Nanobody mutations against a 2-oxoacid dehydrogenase acyltransferase domain

An isoleucine on a helix stands out in this site, with nanobody side chains from different loops meeting over it. The target is a protein containing a 2-oxoacid dehydrogenase acyltransferase catalytic domain. All structures and binding outcomes here come from a model's predictions, and none is measured in the laboratory.

Target sequence: MRKTVASRLTEAKQNVPHFYLRKEIIIDELLIVRSRMNEHLAKTNSKLSINDFIIKACALALQAVPAANSVWAGDKILQLKPSDIAIAVAVEDGLFTPVIRDAEAKTLSNLSKEMKELAEKARSKKLMPNEYQGGSFSISNLGMFGIDNFDAVINPPHGAILAVGAGLKKPIVNEDNTITIASVMSLTLSVDHRVIDGALGAELMQNITKYLEDPVLMMA

Starting nanobody: QVQLQESGGGLVQAGGSLRLSCAVSGSTVIISLMGWYRQAPGKQREFVASIFGSGFPSYRDSVKGRFTISRDNAKNTVYLQMNSLKPEDTAVYYCNAAAVPEDSWDEVVFYWGQGTQVTVSS

Numbering runs sequentially along each chain and follows no antibody scheme. Every mutation is in the nanobody, and each mutant is compared with the parent, the best design so far.

1. Does G to R at position 53, where the CDR2 glycine only grazes target E29, make the nanobody stick better? Yes, predicted binding improves, and this mutant becomes the parent. R53 hydrogen-bonds to target N174, and nanobody A98 gains contact with target I32, although nanobody S54 loses its hold on target D214. Arginine's reach may help, but so may the accompanying shifts.

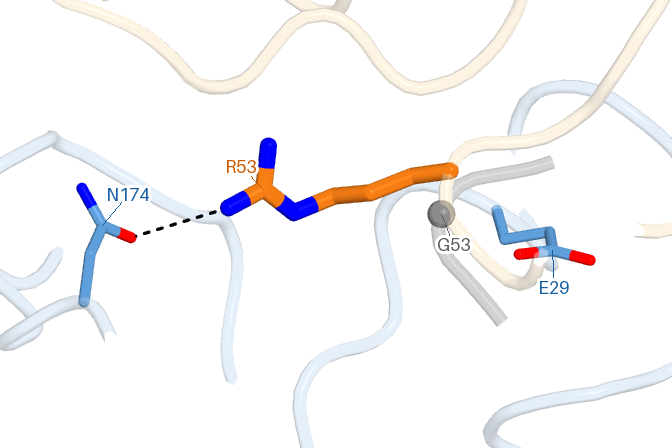
G to R at position 53 near target E29 and N174, with the old side chain gray, the new one orange and target residues blue. Each close-up shows one of several predicted models, with close polar atoms joined by dashes; a bond that most other predictions lack is treated as absent in the text.

2. In CDR1, I30 rests against target D28 and A182 and forms a backbone hydrogen bond with target I181. Should I to S at position 30 be avoided? Yes, predicted binding drops sharply. The model cannot place the mutant reliably. Serine is probably too small and polar to supply the packing that supports this backbone pairing.

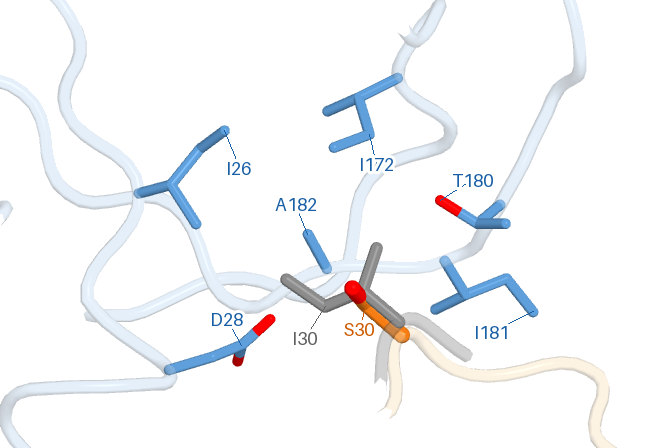
I to S at position 30, with target I26, D28, I172, T180, I181 and A182.

3. Next door, V29 lies against target I181. Does binding go down after V to S at position 29? Yes, it is predicted to fall. S29 hardly reaches that isoleucine, which suggests that a nonpolar contact has been lost without compensation.

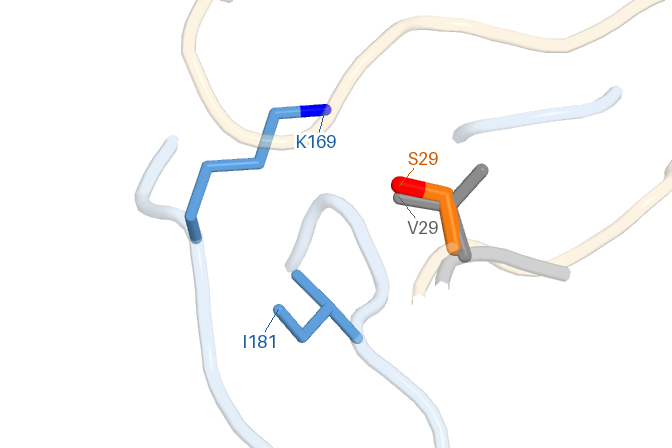
V to S at position 29, with target K169 and I181.

4. In CDR3, S104 hydrogen-bonds to target K169 through the backbone. Does S to E at position 104 strengthen binding? No, the model expects weaker binding. The backbone bond survives, but glutamate forms no salt bridge with the lysine. Nanobody D106 gains one with target R34, while nanobody A98 and V100 lose contacts with target I32 and K169, respectively. This loop rearrangement may cost more than it returns.

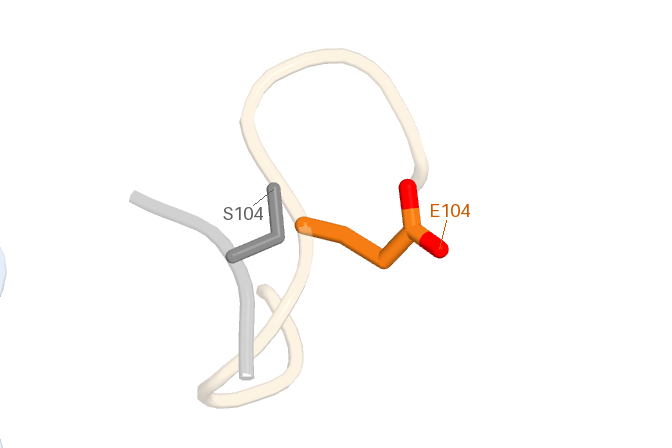
S to E at position 104, with no target residue close enough to draw.

5. Is L to A at position 33, where the CDR1 leucine leans on target I32, a mutation to avoid? Yes, computed binding is far worse. No dependable bound arrangement emerges. Alanine's methyl group probably cannot cover the target isoleucine as leucine does.

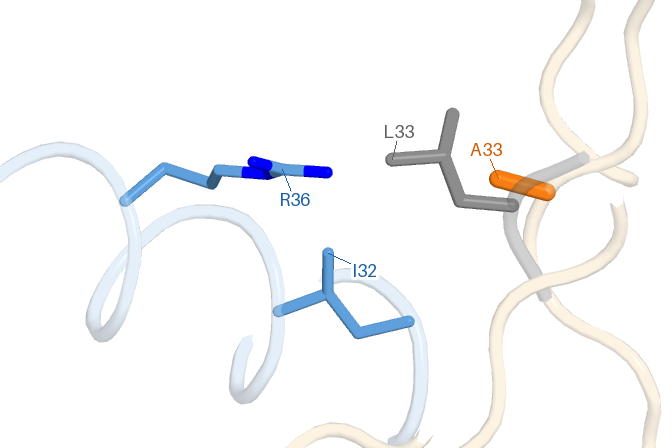
L to A at position 33, with target I32 and R36.

6. In CDR3, P101 makes a backbone hydrogen bond to target K169. Does binding fall after P to A at position 101? No, predicted binding rises instead, and the mutation is carried forward. A101 keeps the bond, while nanobody V100 takes over contact with target D28 from nanobody I30. Removing the proline ring may let the loop settle more comfortably.

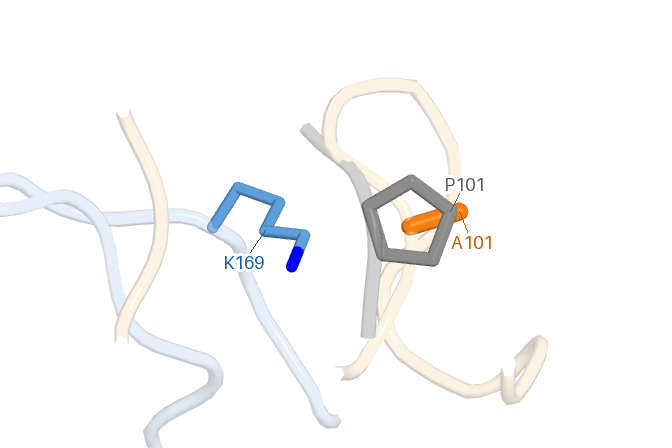
P to A at position 101, with target K169.

7. Farther along CDR3, F110 has no lasting contact with the target. Does F to D at position 110 give a tighter hold? Yes, modelled binding improves, making this the new parent. D110 forms a salt bridge with target R36. That pairing plausibly outweighs both the nearby negative charge of target E39 and the contacts lost elsewhere, including the bond from nanobody R53 to target N174.

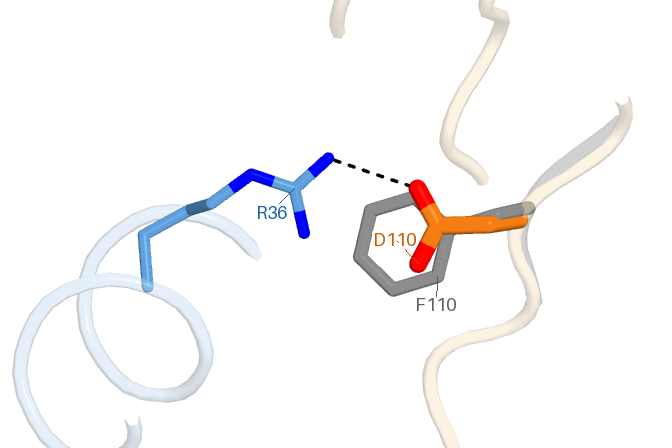
F to D at position 110, with target R36.

8. In the same loop, V108 sits against target I32 and S35. Should V to N at position 108 be ruled out? Yes, predicted binding suffers a large drop. N108 still touches target I32 and hydrogen-bonds to target S35, but nanobody A98 and D106 lose their packing on target I32 and L31, respectively. A polar amide seems poorly suited to this greasy patch, even with a bonding partner.

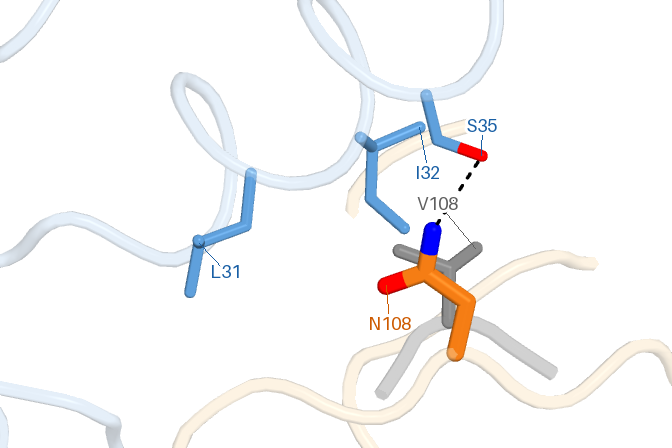
V to N at position 108, with target L31, I32 and S35.

9. Does binding weaken after V to I at position 29, where valine contacts target I181? No, it stays about level in the prediction, and the parent is retained. I29 packs against the same residue. Taken with the serine mutant, this suggests that nonpolar contact matters here and that valine already supplies enough.

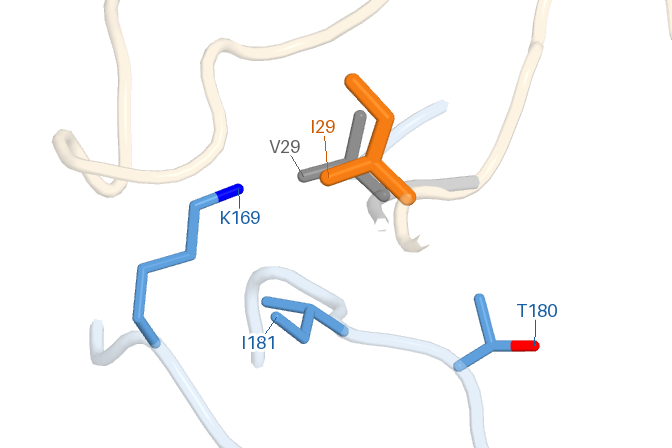
V to I at position 29, with target K169, T180 and I181.

10. In CDR2, F52 spreads over target E29, I32, V33 and V216. Does F to H at position 52 improve binding? No, predicted binding is much worse. The model finds no convincing placement for the mutant. Histidine keeps a ring, but a smaller, more polar one that probably matches this largely hydrophobic surface badly.

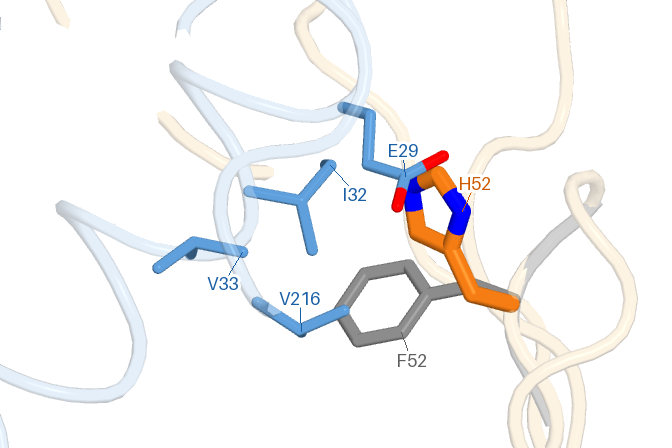
F to H at position 52, with the mutant laid onto the parent's pose beside target E29, I32, V33 and V216.

11. The parent's L33 still contacts target I32. Should L to G at position 33 be avoided? Yes, expected binding falls steeply. G33 keeps no consistent contact with the target. As with alanine, the likely cause is the loss of leucine's nonpolar bulk.

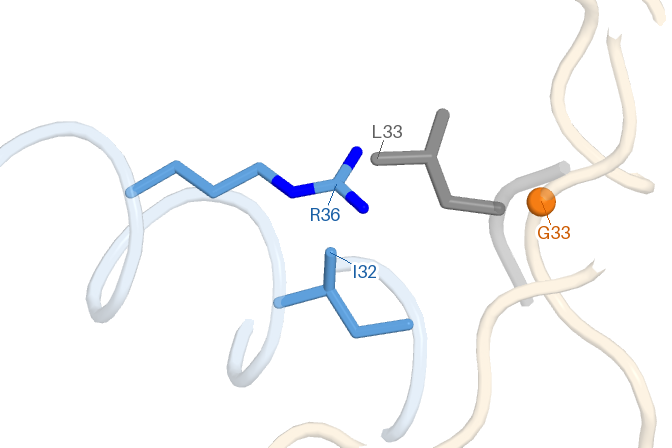
L to G at position 33, with target I32 and R36.

12. At the base of CDR3, N96 just brushes target R36. Does binding decline after N to Q at position 96? No, predicted binding holds roughly steady, and the parent stays. Q96 touches the arginine just as lightly, so the longer amide apparently adds nothing useful.

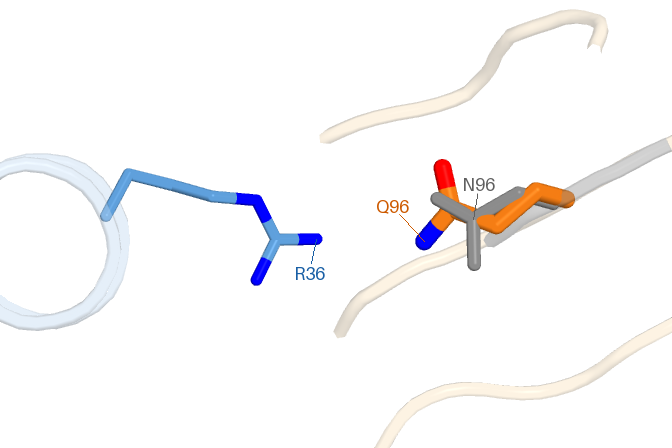
N to Q at position 96, with target R36.

13. Does A to S at position 101, whose backbone bonds to target K169, help the nanobody stick? No, computed binding stays roughly where it is, so alanine remains. S101 preserves the bond. Both small residues rank above proline, consistent with a position that benefits from backbone freedom.

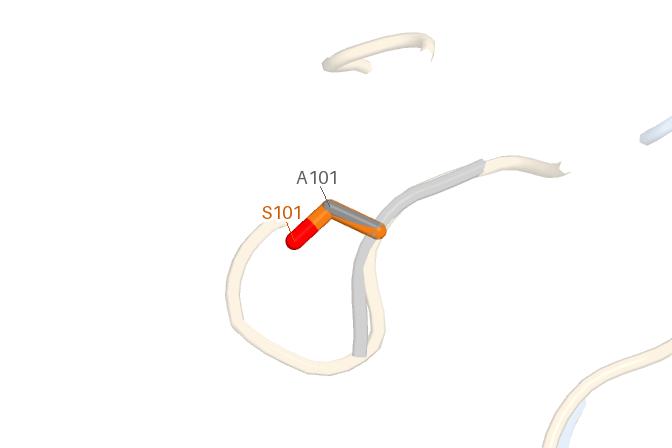
A to S at position 101, with no target residue close enough to draw.

14. In CDR3, A98 touches target I32. Is A to V at position 98 best avoided? Not necessarily; it is about neutral in the prediction and is not carried forward. V98 contacts target I32 and R36, and nanobody V100 regains a backbone bond to target K169. Why these additions bring no clear gain is not evident from the contacts.

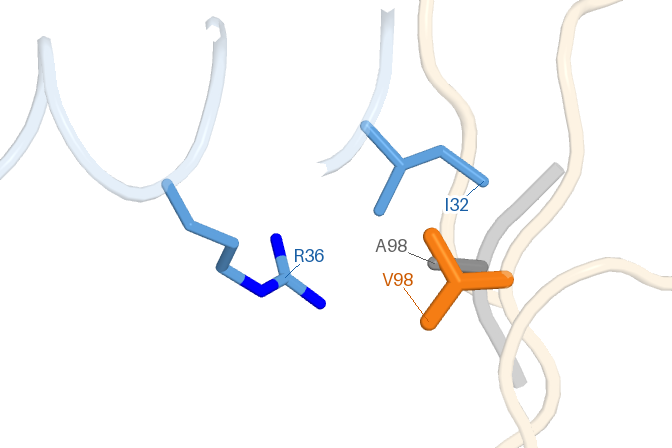
A to V at position 98, with target I32 and R36.

The best design carries G to R at position 53, P to A at position 101 and F to D at position 110. Its modelled interface is confident, and its predicted binding is far better than the starting nanobody's.

Final nanobody: QVQLQESGGGLVQAGGSLRLSCAVSGSTVIISLMGWYRQAPGKQREFVASIFRSGFPSYRDSVKGRFTISRDNAKNTVYLQMNSLKPEDTAVYYCNAAAVAEDSWDEVVDYWGQGTQVTVSS

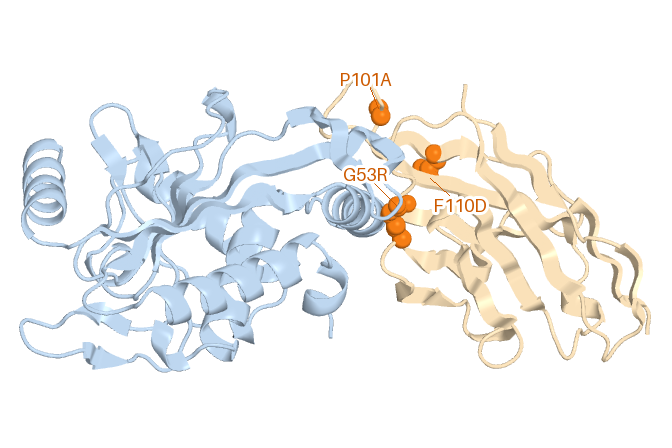
The whole final complex, with the target pale blue, the nanobody pale orange and side chains that differ from the start as orange spheres.

The predictions favor a binder that covers target I32 and its neighbors with hydrophobic side chains: leucine at nanobody position 33, phenylalanine at 52 and valine at 108. Beside target I181, they favor valine or isoleucine at nanobody position 29 and isoleucine at 30, which also pairs backbones with that target residue. Nanobody W105 lies over target I27, L31, G167 and L168, though its importance is untested.

Around that core, the predictions favor alanine or serine at nanobody position 101 near target K169, aspartate at 110 opposite target R36, and arginine at 53, although its hydrogen bond does not persist. They disfavor glutamate at nanobody position 104 and, most strongly, shrinking the core side chains or making them polar.